An arginine lends its charge and long side chain to one edge of this site, a largely helical surface where hydrophobic residues lie between polar rims. The target is a DUF222 domain-containing protein from Gordonia jinhuaensis, possibly a single domain of it, and the binder is a 69-residue helical miniprotein. Every structure and every effect on binding described here comes from computation, not experiment.

Target: MSLVEQSVESDPDLSALGLPESLDEVDAAGLGEVVVRARRAGALMDWHRLRAMAEVFERLVAPYAEEDRRVYDAHARAANEIAMMLGRSQAGVETELMDAAHLFAGLPHVAQCLHDGVITGGHIRTIIARTALVGGQEYAPLVDDELAEALRRQGSWSLQRLRDERVRWFV

Starting binder: MTEEEKEEIEKIVEEGENSDDIDEWFESVFDLLIKHLKDLKETDKELYKRVMKVILRFILGDELDEILN

Predicted structure:
Amino acid sequence: MSLVEQSVESDPDLSALGLPESLDEVDAAGLGEVVVRARRAGALMDWHRLRAMAEVFERLVAPYAEEDRRVYDAHARAANEIAMMLGRSQAGVETELMDAAHLFAGLPHVAQCLHDGVITGGHIRTIIARTALVGGQEYAPLVDDELAEALRRQGSWSLQRLRDERVRWFV
Amino acid sequence: MTEEEKEEIEKIVEEGENSDDIDEWFESVFDLLIKHLKDLKETDKELYKRVMKVILRFILGDELDEILN
């Protein structure tokens, strides 16, 4: 029996994430908790995906930064390979590679908020887009620190409260 | 920074706090606010907090604005 088969059969990773193997015995209150825990697990997976994309950018694109034609070609080539594997557009993946690199290079404390489940992948996309103006600037670390602190201060305020009380987001 | 600069920043921050279009406002005043962040943090913590709150409101957008309150 392979190590992979033994790992799947024991499957402690689902239990560690607080996710049930079946919803058959879960009551209505328990379903709400599954939604919250699944969203936190999704945030962790988004962190890993974005981390890997940032690494792709740093290893395959950033080395050509001093050569405009080569950096453009390297970026397009790296994005095309990922796009083919995911069935996505090359242009969309090019944007995500740059966004991931921006996140981890310019906003490391905000990136940690995603890893820890304080915010979601949807929140991260908005934050990355809005922080483009401060990226690469001397004061960018100050914005990263303050934003992460604000997000963590309200972390337990959380997706459940935001969903239920103040925002009608089922559109 | 000068007292005149602080007064200008206070006026600009008040405009942002009351703005219905935070995106357009921020793009017009971005450089001035960002330029003085470090100085304000050291010399006027209350104005610093107001400036930072408006910057974070721009970054977080409308649906995440409750995080700041």
């Amino acid at each position: 029996m392979s190590l992979v088969e033994q790992s799947v059969e024991s499957d402690p990773d689902l239990s560690a994430l607080g996710l049930p193997e079946s919803l058959d015995e879960v009551d209505a209150a328990g379903l709400g908790e599954v939604v919250v825990r699944a969203r936190r697990a999704g945030a962790l997976m988004d962190w890993h995906r974005l981390r890997a994309m940032a690494e792709v950018f740093e290893r395959l694109v950033a080395p050509y930064a001093e050569e405009d034609r080569r950096v453009y070609d390297a970026h397009a080539r790296a994005a095309n390979e990922i796009a083919m594997m995911l069935g996505r557009s090359q242009a969309g993946v090019e944007t995500e590679l740059m966004d991931a690199a921006h996140l981890f290079a310019g906003l490391p404390h905000v990136a940690q908020c995603l890893h820890d489940g304080v915010i979601t992948g949807g929140h991260i996309r908005t934050i990355i887009a809005r922080t483009a103006l401060v990226g690469g600037q001397e004061y960018a670390p100050l914005v990263d620190d303050e934003l992460a602190e604000a997000l963590r201060r309200q972390g337990s305020w959380s997706l459940q409260r935001l969903r239920d009380e103040r925002v009608r987001w089922f559109v | 920074m000068t007292e005149e600069e602080k007064e200008e920043i206070e006026k600009i921050v008040e405009e942002g706090e009351n703005s219905d279009d935070i995106d357009e406002w921020f793009e017009s005043v971005f450089d001035l606010l960002i330029k003085h962040l470090k100085d304000l943090k050291e010399t006027d913590k209350e104005l610093y907090k107001r400036v930072m709150k408006v910057i974070l409101r721009f970054i977080l957008g409308d649906e995440l604005d409750e995080i700041l309150n």

The arginine is the target's R130, initially paired with the binder's D23. Binder helix 2 runs past V134, Y139 and L142, helix 3 lies across I127, E146 and L147, and helix 4 reaches H123, L151 and Q154. Residues numbered above 100 are the target's, and the rest are the binder's unless stated. Each trial makes swaps in the template, the best design so far.

Trial 1, L37A+Y48F, gives a variant predicted to bind no differently from the template. In helix 2, alanine keeps only a glancing contact with L142. In helix 3, phenylalanine lacks tyrosine's hydrogen bond to E146 but rests against both E146 and L142. The pose shifts and K41 forms a salt bridge with E146, which may offset the losses. Neither swap is kept.

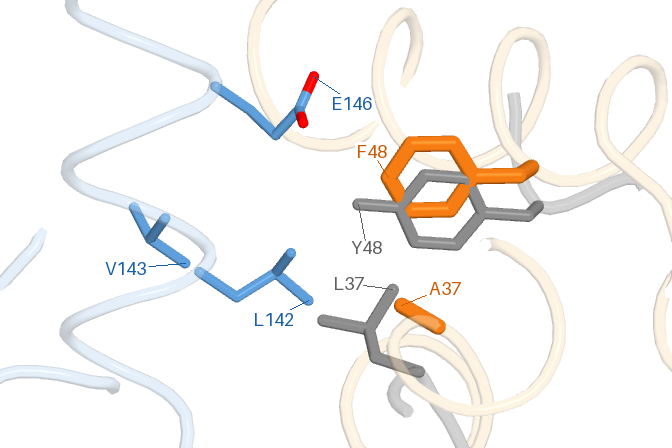
L37A+Y48F beside the target's L142, V143 and E146, with old side chains gray, new ones orange and target residues blue. In every panel, a dashed line is a polar contact in that particular model; the description keeps to bonds found in a majority of the models.

In trial 2, K6Y+I67L is neutral for predicted binding. Position 6, in helix 1, makes no lasting target contact with either side chain. In helix 4, isoleucine meets L151 and Q154, whereas leucine, in a shifted pose, meets only Q154. The template stands.

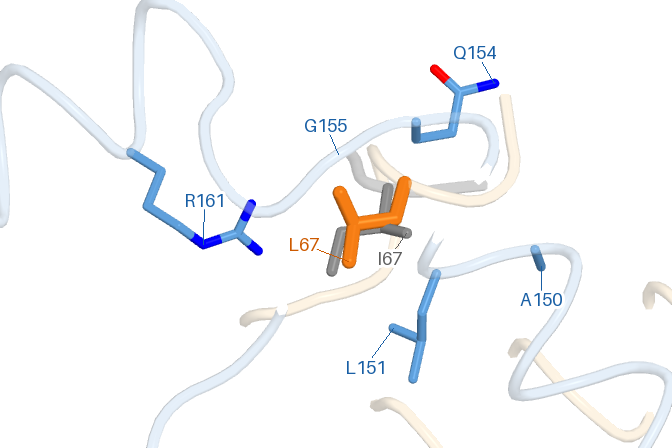
I67L near the target's A150, L151 and Q154.

Benchmarked against the template, the I34V+L56Y variant of trial 3 ranks lower for predicted binding and is dropped. I34, in helix 2, had covered V134 and Y139, and L56, in helix 3, lay against E146 and L147. The variant cannot be placed reliably, so there are no new contacts to read. Either a smaller side chain at 34 or a bulky ring at 56 could be responsible.

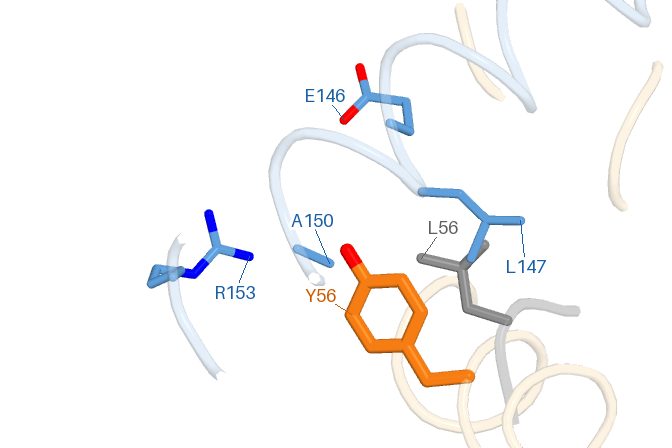
L56Y with the target's E146, L147 and A150.

The expected effect on affinity of F30Y+Y48E, trial 4, is detrimental, and the pair is discarded. F30, in helix 2, had leaned on V134, and Y48 had hydrogen-bonded to E146. The new binding mode is uncertain. A glutamate facing E146 would plausibly be repelled, though the added hydroxyl at 30 may also matter.

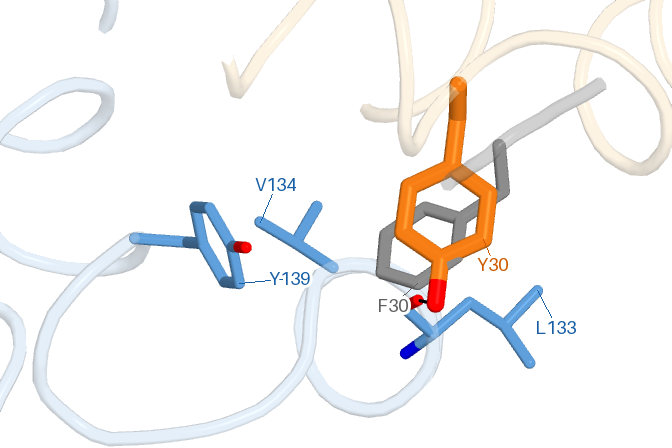
F30Y near the target's L133, V134 and Y139.

With L56I+L64D in trial 5, the binder's modelled hold on the target is essentially unchanged. Isoleucine keeps leucine's contacts with E146 and L147 and adds A150, suggesting that either aliphatic shape can serve here. In helix 4, aspartate gives up leucine's contact with H123 and only grazes Q154 as the pose moves. The template remains as it was.

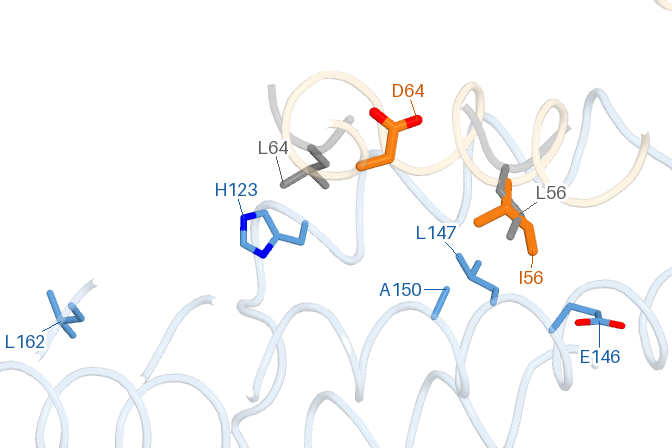
L56I+L64D among the target's H123, E146, L147 and A150.

The F30S+I34L variant, trial 6, is predicted to be a stronger binder than the template. Serine loses the contact that phenylalanine made with V134, while leucine, one helical turn along, still covers V134 and Y139. Removing the ring may give leucine room to settle, but the contacts show no obvious gain, and neither swap can be credited alone. Both enter the template.

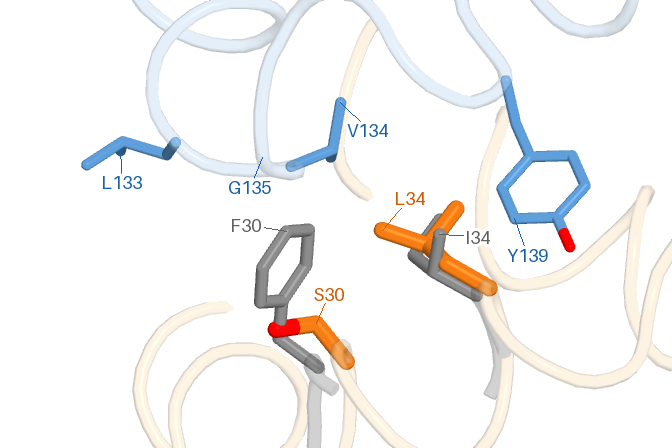
F30S+I34L facing the target's V134 and Y139.

For predicted binding, trial 7's K35P+L60I is beneficial. Proline brushes Y139 from a helix 2 position where lysine made no stable contact, and isoleucine in helix 3 keeps I127 but loses L147. Elsewhere, the backbone of L34 gains a hydrogen bond to Y139, L37 settles against that ring and K49 reaches E146, although Y48 loses its hydrogen bond. Proline disrupts helical backbone bonding and may free a carbonyl for Y139, an inference this pair cannot confirm. Both swaps carry forward.

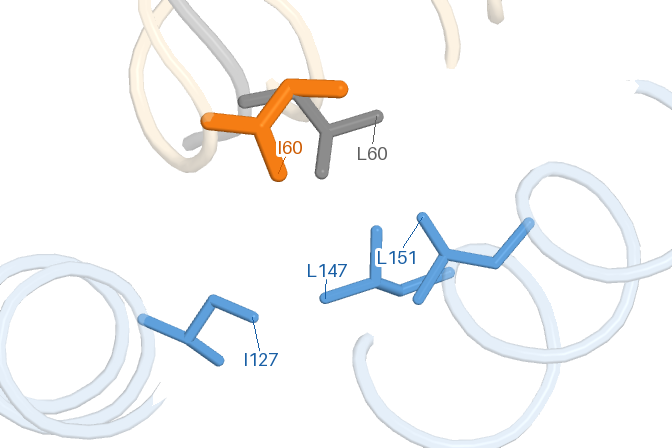
L60I beside the target's I127, L147 and L151.

Measured by prediction against the template, W25I+L56H in trial 8 ranks far lower for binding and is rejected. Position 25, in helix 2, has no persistent target contact before or after, though tryptophan could be supporting the binder's own fold. Histidine at 56 leaves E146 and L147 for A150. The pose shifts, F26 and L34 lose V134, and the backbone bond to Y139 breaks. A polar ring may be a poor partner for L147.

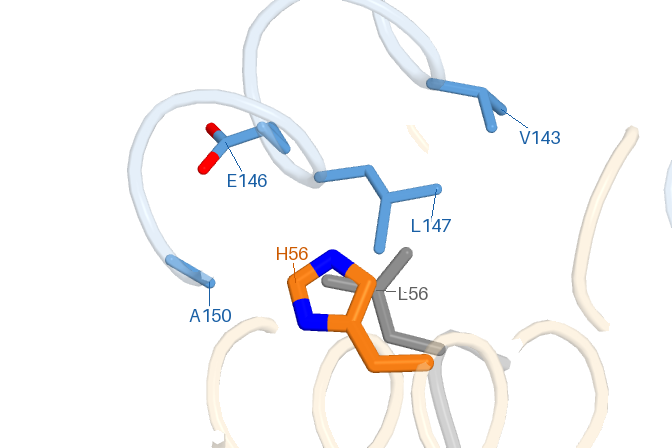
L56H with the target's E146, L147 and A150.

Trial 9 is D23Y, and its expected effect on affinity is detrimental. Aspartate in helix 2 forms a salt bridge with R130. Tyrosine hydrogen-bonds to the same arginine and lies against it, but carries no charge. Since this swap is made alone, it suggests that charge pairing is worth more here than added surface. D23 stays.

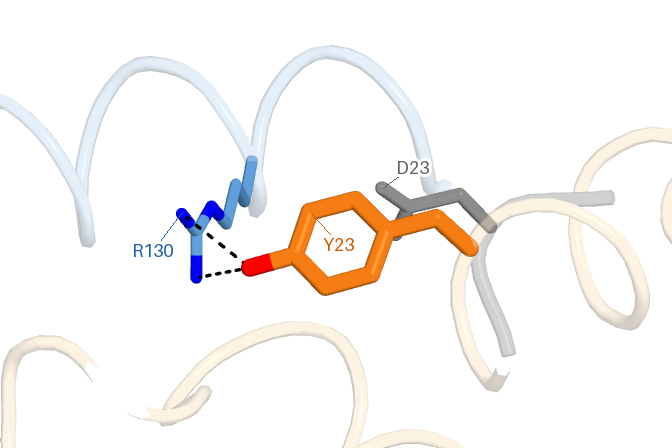
D23Y next to the target's R130.

With E27L+L56H in trial 10, the predicted hold on the target loosens sharply. E27, in helix 2, had no regular partner on the target, whereas L56 sat against E146 and L147. No trustworthy pose emerges. Histidine at 56 is the feature shared with trial 8, making it the likelier cause, and neither swap is retained.

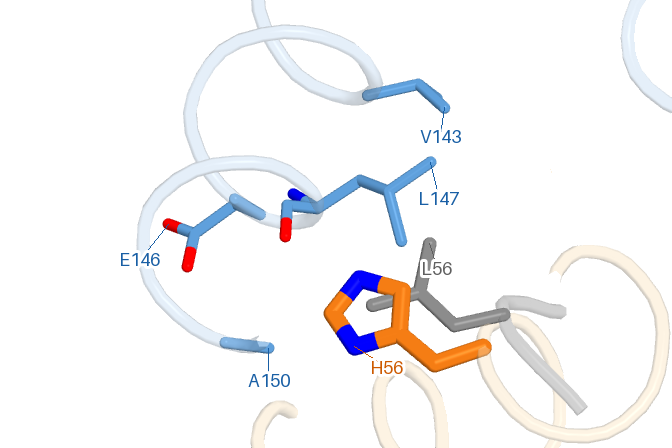
L56H near the target's V143, E146 and L147.

The I59Q variant, trial 11, is predicted to be a much weaker binder than the template. From helix 3, isoleucine fits among I127, R130, V134 and V143. Glutamine loses this packing and makes only a backbone hydrogen bond to R130. The D23 salt bridge goes too, as do the contacts of F26 and L34 with V134, and a new bridge from K41 to D145 does not compensate. I59 appears to be a hydrophobic anchor that positions its neighbours, and it stays.

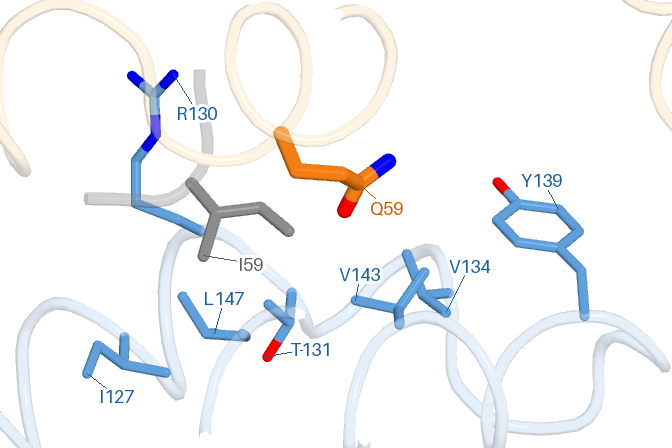
I59Q amid the target's I127, R130, V134 and V143.

For computed binding, L56H+I67L in trial 12 is strongly detrimental. The template's L56 contacts E146 and L147 and its I67 contacts Q154, but the variant's placement is too uncertain for comparison. I67L was tolerated in trial 2, while histidine at 56 accompanies a large loss with each different partner. That points to histidine, although it is never tested alone. The template is unchanged.

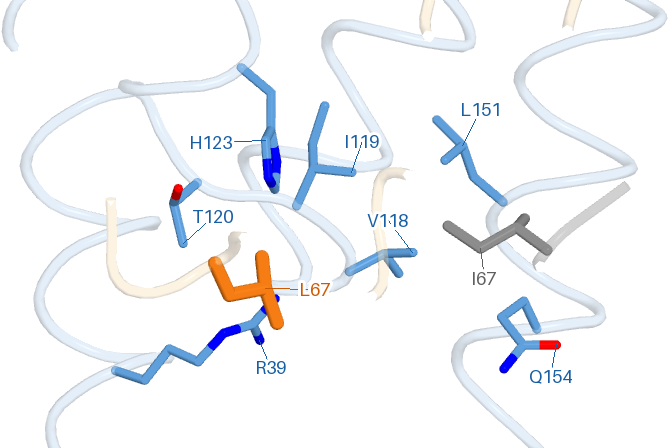
I67L laid onto the earlier design's pose, near the target's H123, L151 and Q154.

Set against the template, trial 13's K49R ranks lower for predicted binding. Lysine in helix 3 rests on E146 and forms salt bridges with E146 and E149. Arginine keeps the charge yet makes no sustained target contact, and the packing of L37 on Y139, Y48 on E146 and F58 on V134 also lapses. Side-chain shape seems to matter along with charge, so K49 is retained.

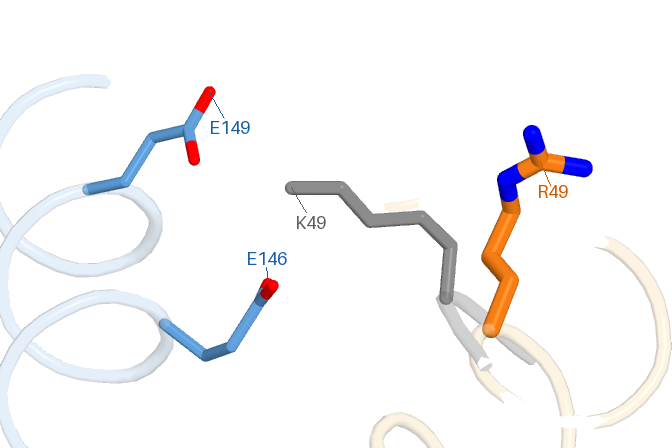
K49R opposite the target's E146 and E149.

The expected effect on affinity of E24K+E63H, trial 14, is beneficial. Position 24, in helix 2, has no steady partner on the target with either charge. In helix 4, histidine lies against H123, which glutamate did not engage. The pose shifts, bringing hydrogen bonds from E66 to H123, between the backbones of I67 and T120, and from N69 to the backbone of the target's R39. Better seating of helix 4 is a plausible explanation, though E24K may contribute. Both swaps join the template.

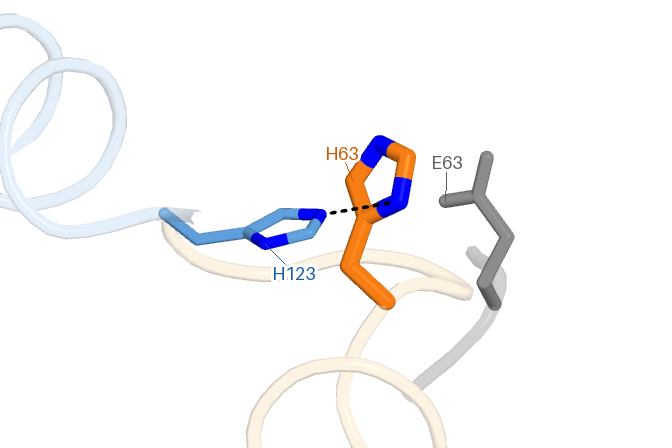
E63H beside the target's H123.

With I60L+I67L in trial 15, the modelled hold on the target tightens. Position 60 returns to leucine, touching I127 and L147 as isoleucine does in the current pose. L67 keeps I119 and H123 and adds L151, while giving up the backbone bond to T120. H63 gains T126 and L68 gains A150, as N69 lets go of the target's R39. I67L brought no evident gain in trial 2, so any benefit may depend on the repositioned helix 4 or on L60. Both swaps are adopted.

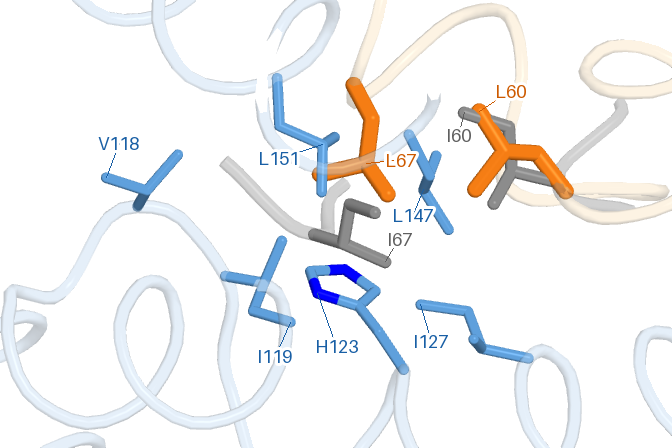
I60L+I67L, with the old binder laid onto the new pose, near the target's I119, H123, I127, L147 and L151.

The M52F variant, trial 16, is predicted to bind more strongly than the template. Phenylalanine in helix 3 meets the same L142, V143 and E146 as methionine, and its broader, more rigid side chain probably fills the space better. Y48 regains its hydrogen bond to E146, although L34 loses its packing against Y139 and I59 its contact with R130. F52 goes into the template.

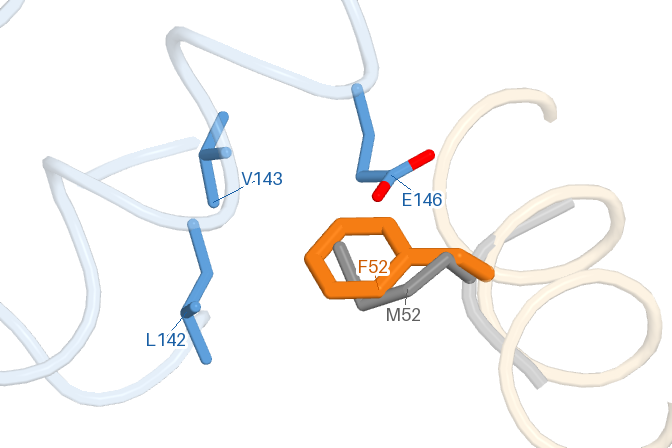
M52F against the target's L142, V143 and E146.

For predicted binding, Y48E in trial 17 is severely detrimental. Tyrosine both covers E146 and hydrogen-bonds to it, whereas the glutamate variant has no dependable pose. Phenylalanine was tolerated in trial 1, so losing the ring and placing a negative charge beside E146 are likelier causes than losing the hydroxyl. Y48 stays.

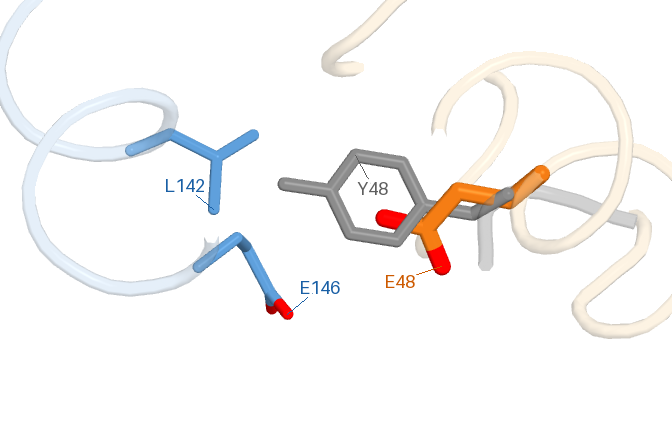
Y48E near the target's L142 and E146.

The best design overall is that of trial 16, carrying E24K+F30S+I34L+K35P+M52F+E63H+I67L. It has a confidently modelled interface and is predicted to bind far better than the starting binder.

Final binder: MTEEEKEEIEKIVEEGENSDDIDKWFESVSDLLLPHLKDLKETDKELYKRVFKVILRFILGDHLDELLN

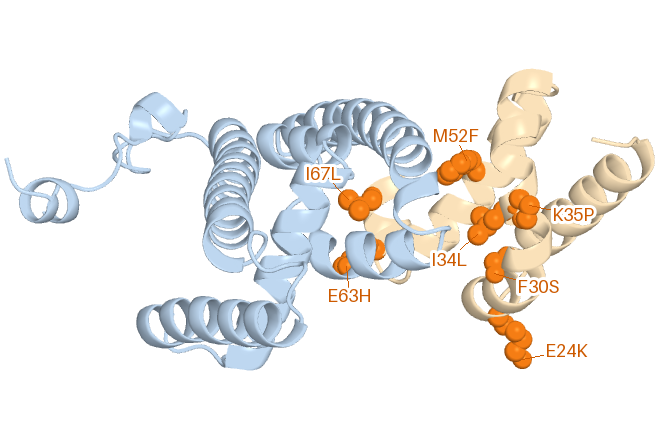
The final complex, with the target pale blue, the binder pale orange and side chains that differ from the start as orange spheres.

The predictions favor a hydrophobic centre on helix 3: isoleucine at 59 among the target's I127, V134 and V143, phenylalanine at 52 over L142 and V143, and leucine or isoleucine at 56 against L147. Around it, they favor aspartate at 23 for R130, lysine at 49 for E146 and E149, and an aromatic ring at 48 over E146. Support at the flanks comes from paired swaps and is less specific: S30, L34 and P35 on the helix facing V134 and Y139, and H63 and L67 towards H123, I119 and L151.

The computed results argue against glutamine at 59, glutamate at 48 and histidine, or possibly tyrosine, at 56. They also discourage trading the salt bridges at 23 and 49 for bulkier side chains, even when the replacement adds surface or keeps the charge.